W70 sits in a loop of the target, a bacterial GIY-YIG domain-containing protein, and brings a broad indole ring to the binding site. The rest of the site is mostly helical, mixing the target's aromatic and aliphatic residues, such as Y65, W74 and L78, with polar ones such as R63, Q66 and E81.

Target sequence: MAFYAYIMANRKNGALYAGHTDNIAARVLAHREGRGAAHTSKYNIKRLVWMEAHDTREAAKTREYQIKKWKRDWKIRLIEETNPDWKDLWFSLNQ

The binder is a 78-residue minibinder that meets this surface mainly through its first two helices.

Starting sequence: SDEEVNQALFFGYIALVYLVNATGGSPAAKQLLRAFNRVFYAYMAKRLEADRARRAALGLDPDDPLAGQSDDDLKAQQ

The predicted pose of the binder on its target:
Amino acid sequence: MAFYAYIMANRKNGALYAGHTDNIAARVLAHREGRGAAHTSKYNIKRLVWMEAHDTREAAKTREYQIKKWKRDWKIRLIEETNPDWKDLWFSLNQ
Amino acid sequence: SDEEVNQALFFGYIALVYLVNATGGSPAAKQLLRAFNRVFYAYMAKRLEADRARRAALGLDPDDPLAGQSDDDLKAQQ
């Protein structure tokens, strides 16, 4: 079983939201449908732009904590290291 | 300082993420990233516990690192 730290965005260089989960497909679907979190509903944050698998919930939770404390420019650099075009990774989860 | 340590840890992390990608996920690169993350997590453990205690003392969710921040503060930092 994999746990994920993840980042959502509403657009390239847009508003960001970080989280962790034991079910990335269900959590991202909840965000896309406006049921995930108040912040993502308020700012229409629906695009999954970054994700990282972890062996334990605590590792994913710690990564989320780190991301939330990082400067915005650092979050953007992390996203663009693997996803320079900010493509919505949601569609890769359905493969 | 804490800021300098955080910067060094972040750029070390990013360099190792780049190395894993550049080597196609080589086991050696992954082991380096895993070892670095153990150091990173050990450093953060003290800060995580202090922040959890502070949030609990304020009546906030101790597991939410953004609890007690305004939407404007969160938007400015995200």
């Amino acid at each position: 079983m994999a746990f994920y730290a993840y980042i959502m965005a509403n657009r390239k260089n847009g508003a960001l939201y970080a989280g962790h989960t034991d079910n990335i497909a269900a959590r991202v679907l909840a965000h896309r449908e406006g049921r995930g979190a108040a912040h993502t509903s308020k700012y229409n944050i629906k695009r999954l732009v970054w994700m990282e698998a972890h062996d334990t919930r605590e590792a994913a939770k710690t990564r989320e904590y780190q991301i939330k404390k990082w400067k915005r420019d650092w979050k953007i650099r992390l996203i663009e290291e693997t996803n320079p075009d900010w493509k919505d990774l949601w569609f890769s989860l359905n493969q | 300082s804490d800021e300098e340590v955080n910067q060094a840890l972040f750029f070390g992390y990013i360099a190792l993420v780049y190395l894993v990608n550049a080597t196609g996920g080589s086991p050696a690169a992954k082991q380096l990233l895993r070892a670095f993350n153990r150091v990173f997590y050990a450093y953060m453990a003290k800060r995580l516990e202090a922040d959890r205690a502070r949030r609990a003392a304020l009546g906030l969710d101790p597991d939410d690192p953004l609890a007690g921040q305004s939407d404007d503060d969160l938007k400015a930092q995200q």

Every structure and outcome here comes from computation, and nothing has been measured. Each mutant is built from the current lead, the best design so far, and compared with it, beginning with the starting design. Mutations always belong to the binder, and target residues are called out as such.

Problem: What happens when I14W+D51W puts a tryptophan into each of the first two helices?

Solution: Computed binding goes down sharply, and the start remains the current lead. There, binder I14 rests against target L78, while binder D51 hydrogen-bonds to target Y65. The mutant cannot be placed reliably on the target. Bulky rings may crowd either spot, but the two effects cannot be separated.

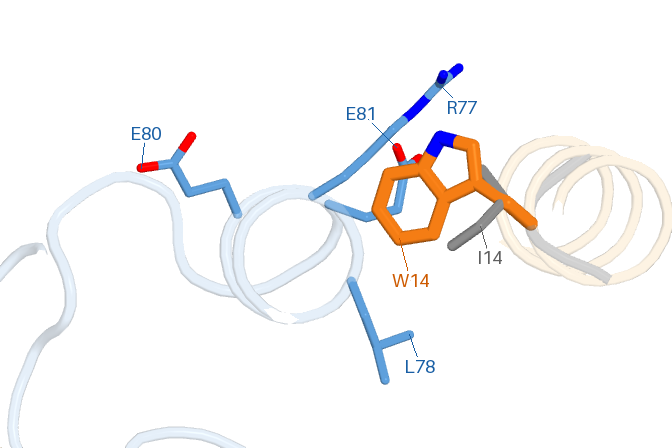
I14W is laid onto the earlier design's pose near target R77, L78 and E81, with the old side chain gray, the new one orange and target residues blue. Here and below, any dashes link polar atoms that lie close in one sampled model; the text goes by what most predictions agree on, which may be fewer bonds.

Problem: How does Y41L, a smaller side chain in helix 2, fare?

Solution: The predicted effect is positive, and this mutant becomes the current lead. The binder's tyrosine lies against target A59 and T62, whereas leucine meets target T62 and R63. A compact aliphatic group plausibly fits better beside the threonine and the arginine's carbon chain.

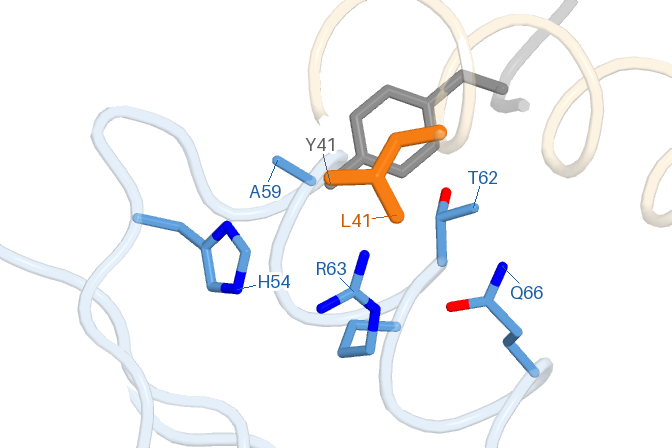
Y41L is shown with target A59, T62 and R63.

Problem: Take I14Q+Q77D, in helices 1 and 3. Which way does the prediction move?

Solution: The pair is predicted to be very harmful and is dropped. In the current lead, binder I14 touches target R77 and L78, and binder Q77 makes a backbone hydrogen bond with target K75. No dependable arrangement emerges for the mutant. A polar amide may suit the nonpolar contact poorly, though the new aspartate could also contribute.

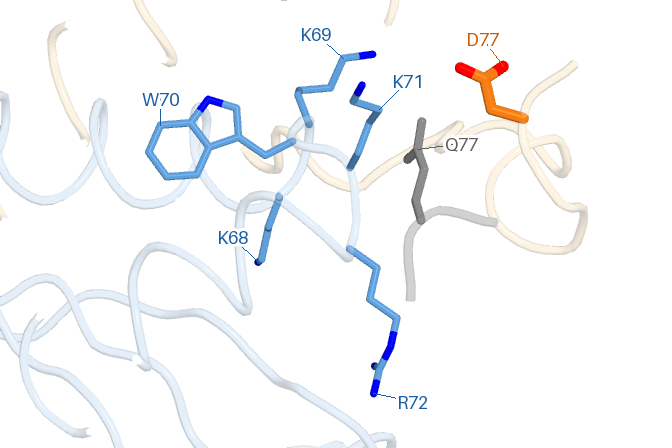
Q77D is laid onto the earlier design's pose near target K68, K71 and R72.

Problem: What do you expect from I14M+Y18R, both in helix 1?

Solution: Computed binding holds about level, so the current lead stays. Methionine keeps the isoleucine's contacts with target R77 and L78 and also reaches target E81. Arginine, like the tyrosine before it, lies against that glutamate and adds a salt bridge. Binder position 14 appears to accept a flexible hydrophobic replacement, at least in this pairing.

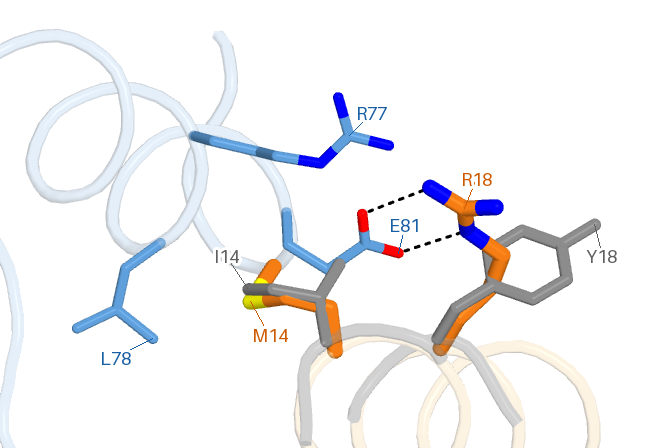
I14M+Y18R is shown with target R77, L78 and E81.

Problem: L41D+P65E puts acids into helix 2 and the following loop. What is the result?

Solution: Computed binding goes down, and neither mutation is kept. Binder D41 trades the leucine's packing against target T62 and R63 for a salt bridge to that arginine. Binder P65 leans on target Y65 and K68, while its replacement forms polar links to target Y17, R27 and K68. These may not repay the lost packing and the cost of stripping water from charged groups.

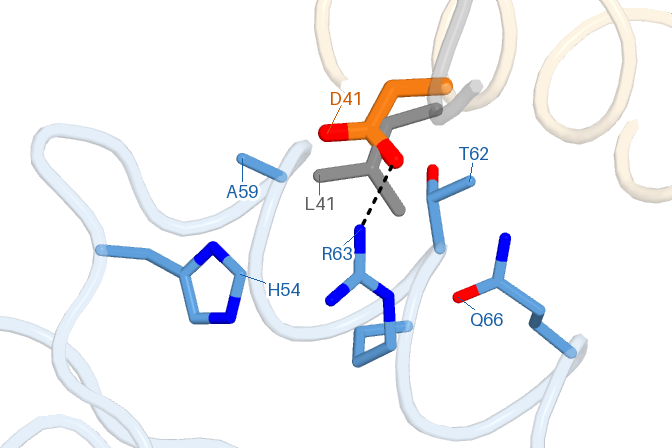
L41D is shown with target T62, R63 and Q66.

Problem: Does N21R, in helix 1, change anything?

Solution: It is predicted to be harmless but no real help, and is left behind. The binder's asparagine only grazes target E81. Arginine forms a salt bridge with that residue, hydrogen-bonds to its backbone and touches target T82. Competition from water and the cost of ordering a long side chain may cancel these gains.

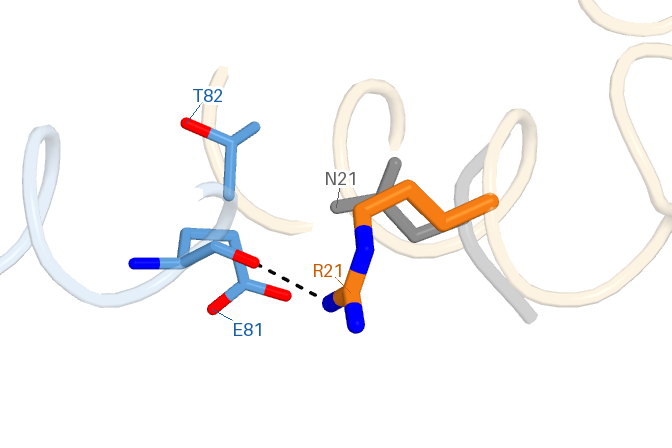
N21R is shown with target E81 and T82.

Problem: Where does N37M+D51E, both in helix 2, rank?

Solution: The predicted effect is strongly negative, and the current lead stands. Binder N37 hydrogen-bonds to target R63, whereas methionine merely brushes target R63 and Q66. Binder E51 still touches target Y65 but lacks the aspartate's hydrogen bond. The whole binder shifts, and helix 1 loses contacts with target E52, L78 and E81. Either mutation could be responsible.

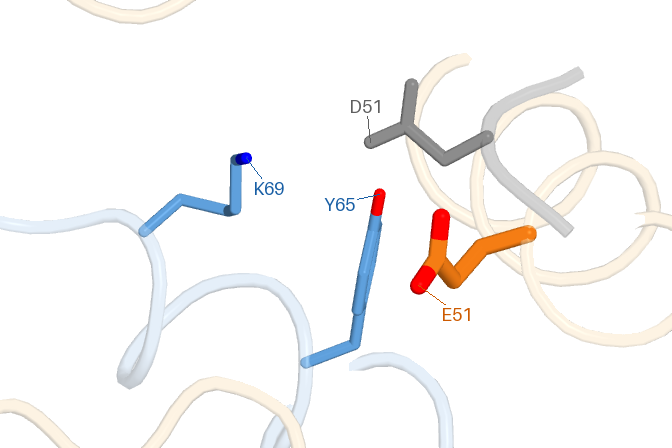
D51E is shown with target Y65 and K69.

Problem: And what does N37M do alone?

Solution: Computed binding again goes down steeply, so the mutant is set aside. It has no trustworthy placement on the target. In this background, then, N37M is enough to do the damage, perhaps because the asparagine's hydrogen bond to target R63 helps position helix 2.

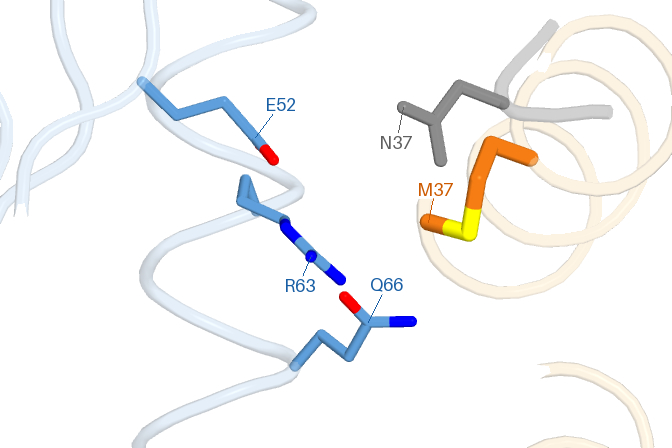
N37M is shown with target E52, R63 and Q66.

Problem: D2E+R55K swaps residues in helices 1 and 2 while preserving both charges. What follows?

Solution: The predicted effect is neutral, and the current lead is unchanged. Neither acid at binder position 2 holds a lasting contact with the target. Binder K55 hydrogen-bonds to target Y65, which the arginine only skims, but this brings no evident advantage.

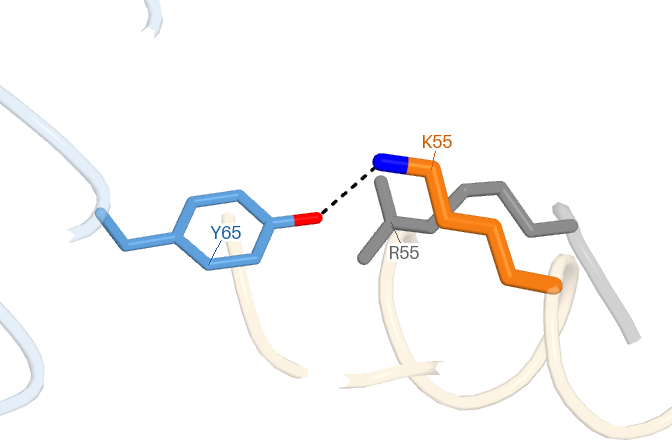
R55K is shown with target Y65.

Problem: How does helix 1 respond to F10M+F11W?

Solution: This pair is predicted to be severely harmful and is discarded. In the current lead, binder F10 nestles among target W70, W74 and R77, and binder F11 also meets target W74. The mutant yields no convincing complex. The phenyl rings probably match this aromatic patch in shape, although we cannot tell which replacement matters more.

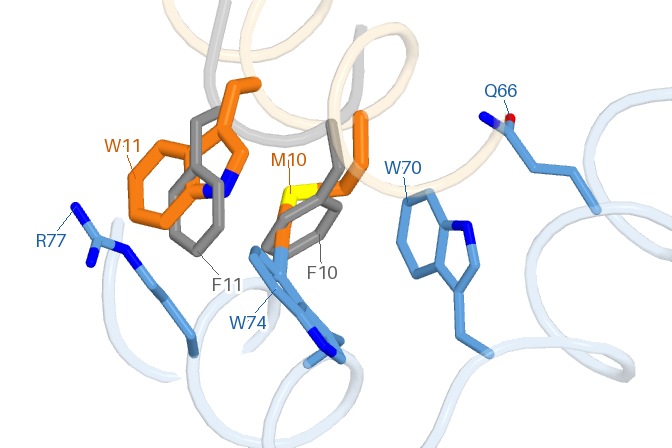
F10M+F11W is shown with target W70, W74 and R77.

Problem: What about N37M+F40Y, roughly one turn apart on helix 2?

Solution: Computed binding goes up, and both mutations join Y41L in the current lead. Binder M37 still makes only glancing contact with target R63 and Q66. Binder Y40 keeps the phenylalanine's contact with target Q66 and now hydrogen-bonds to target W70, where the old ring simply packed. Helix 2 gains other contacts, while binder Y13 loses its hydrogen bonds to target E52 and R63.

Since N37M alone is predicted to be so damaging, F40Y makes the difference in its presence. The hydroxyl may supply a polar anchor in place of the one lost. F40Y is not tested without the methionine.

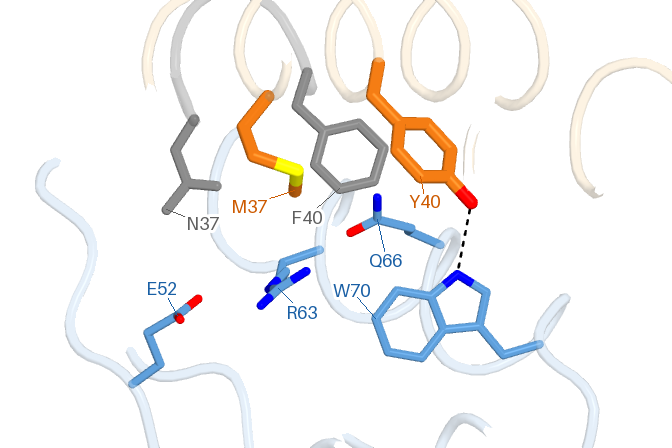
N37M+F40Y is shown with target R63, Q66 and W70.

Problem: L9Q+Y40S adds an amide to helix 1 and removes a ring from helix 2. What is your guess?

Solution: The pair is predicted to be helpful, and both mutations enter the current lead. Binder L9 has no stable partner on the target, but glutamine there hydrogen-bonds to target Q66. Binder S40 bonds to the same residue, giving up the tyrosine's packing and its link to target W70. Binder M37 now settles against target R63. A hydrogen bond in this region may matter more than a ring, though neither mutation can be credited separately.

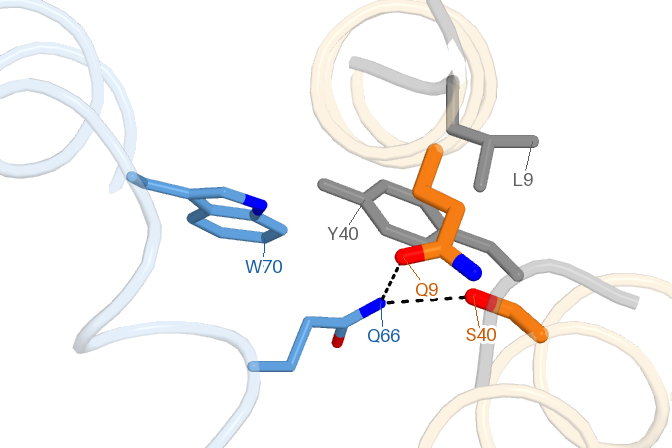
L9Q+Y40S is shown with target Q66 and W70.

Problem: What comes of Y13I+L74I, in helices 1 and 3?

Solution: Computed binding barely moves, so the current lead is retained. Binder Y13 hydrogen-bonds to target E52 and touches target L78 in that design. Isoleucine meets target W70 instead, while binder I14 regains contact with target L78, possibly compensating. Binder position 74 makes no consistent contact either way.

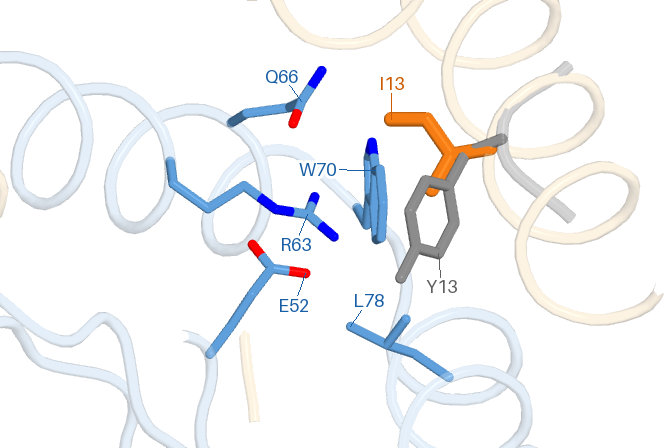
Y13I is shown with target E52, W70 and L78.

Problem: How does Y18R behave by itself in helix 1 of the current lead?

Solution: The predicted effect is negligible, and the tyrosine stays. Here binder Y18 has no regular contact with the target. Arginine reaches target E81 and forms a salt bridge, but also approaches the positive charge of target R77. Attraction and repulsion may roughly balance.

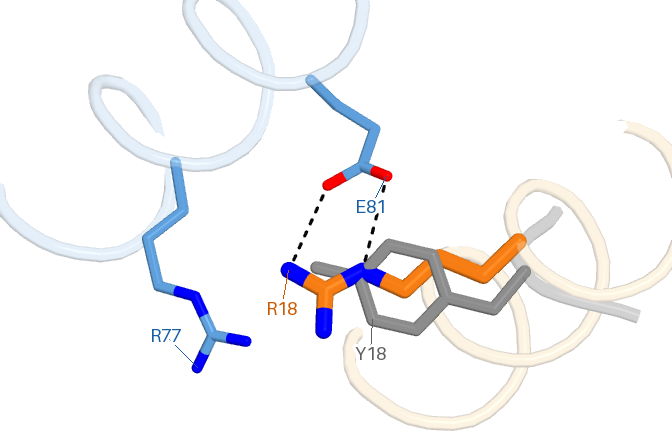
Y18R is shown with target R77 and E81.

Problem: Consider M44F+Q77R, in helices 2 and 3. How does it compare?

Solution: Computed binding goes down by a large margin, and the mutant is rejected. Binder F44 touches target Y65 and Q66 just as methionine does. Binder R77, replacing a glutamine with no settled contact, skirts a basic stretch including target K68, K69, R72 and K75. The contacts do not clearly explain the drop, though a rigid ring or charge repulsion could contribute.

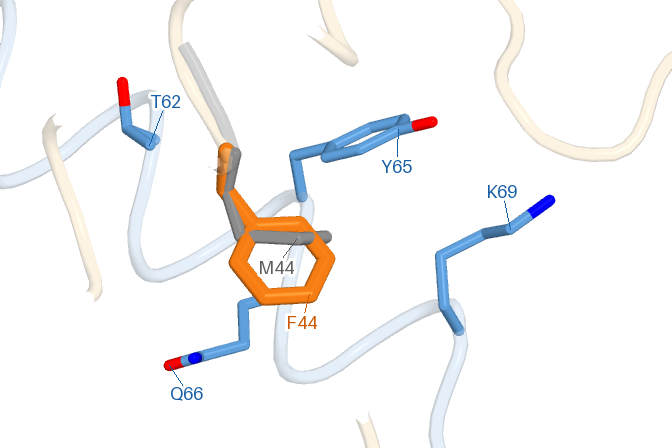
M44F is shown with target Y65 and Q66.

Problem: What does L48M do in helix 2?

Solution: It is predicted to be harmless, without enough benefit to be carried forward. Methionine keeps the leucine's contacts with target K61 and Y65 and adds target T62, while binder R52 no longer sits near the like charge of target K61. Either hydrophobic side chain seems to serve.

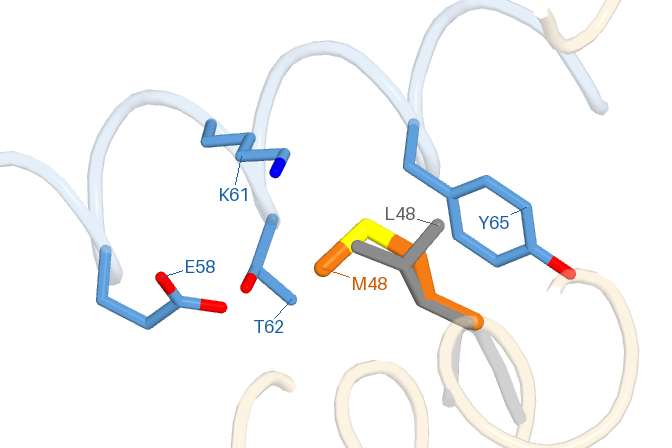
L48M is shown with target K61, T62 and Y65.

The best design overall is the current lead, which differs from the start by L9Q+N37M+F40S+Y41L. Its computed binding is far better than the start's, and its interface is predicted with confidence.

Final sequence: SDEEVNQAQFFGYIALVYLVNATGGSPAAKQLLRAFMRVSLAYMAKRLEADRARRAALGLDPDDPLAGQSDDDLKAQQ

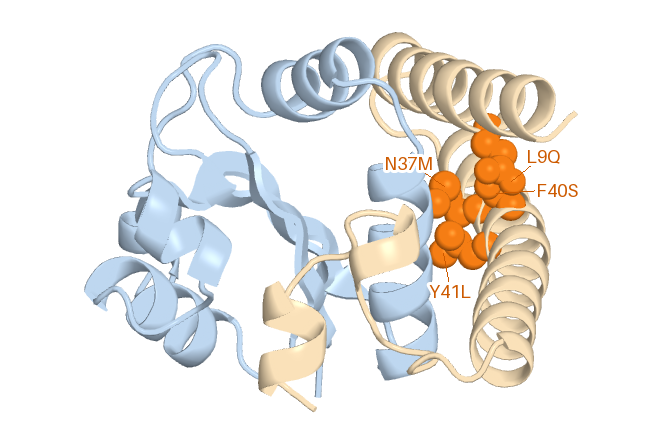
The final complex shows the target in pale blue and the binder in pale orange, with side chains that differ from the start as orange spheres.

So what does this target want? On binder helix 1, the predictions favor keeping F10 and F11 against the patch formed by target W70, W74 and R77, with isoleucine or methionine at binder position 14. On helix 2, they favor aliphatic side chains: binder L41 against target T62 and R63, binder M44 against target Y65 and Q66, and leucine or methionine at position 48. Binder D51, which bonds to target Y65 and K69, is present in every lead.

They also favor a hydrogen-bonding anchor near target R63, Q66 and W70. The best design uses binder Q9 and S40, and methionine at position 37 fares well only in mutants with tyrosine or serine at position 40.

The predictions argue against N37M alone and against the mutants carrying tryptophan or glutamine at binder position 14, aspartate at 41, or phenylalanine at 44 with arginine at 77, although those paired tests leave individual blame uncertain. Extra salt bridges to target E81 bring no predicted gain, so fitted packing and well-placed hydrogen bonds appear to count for more than added charge.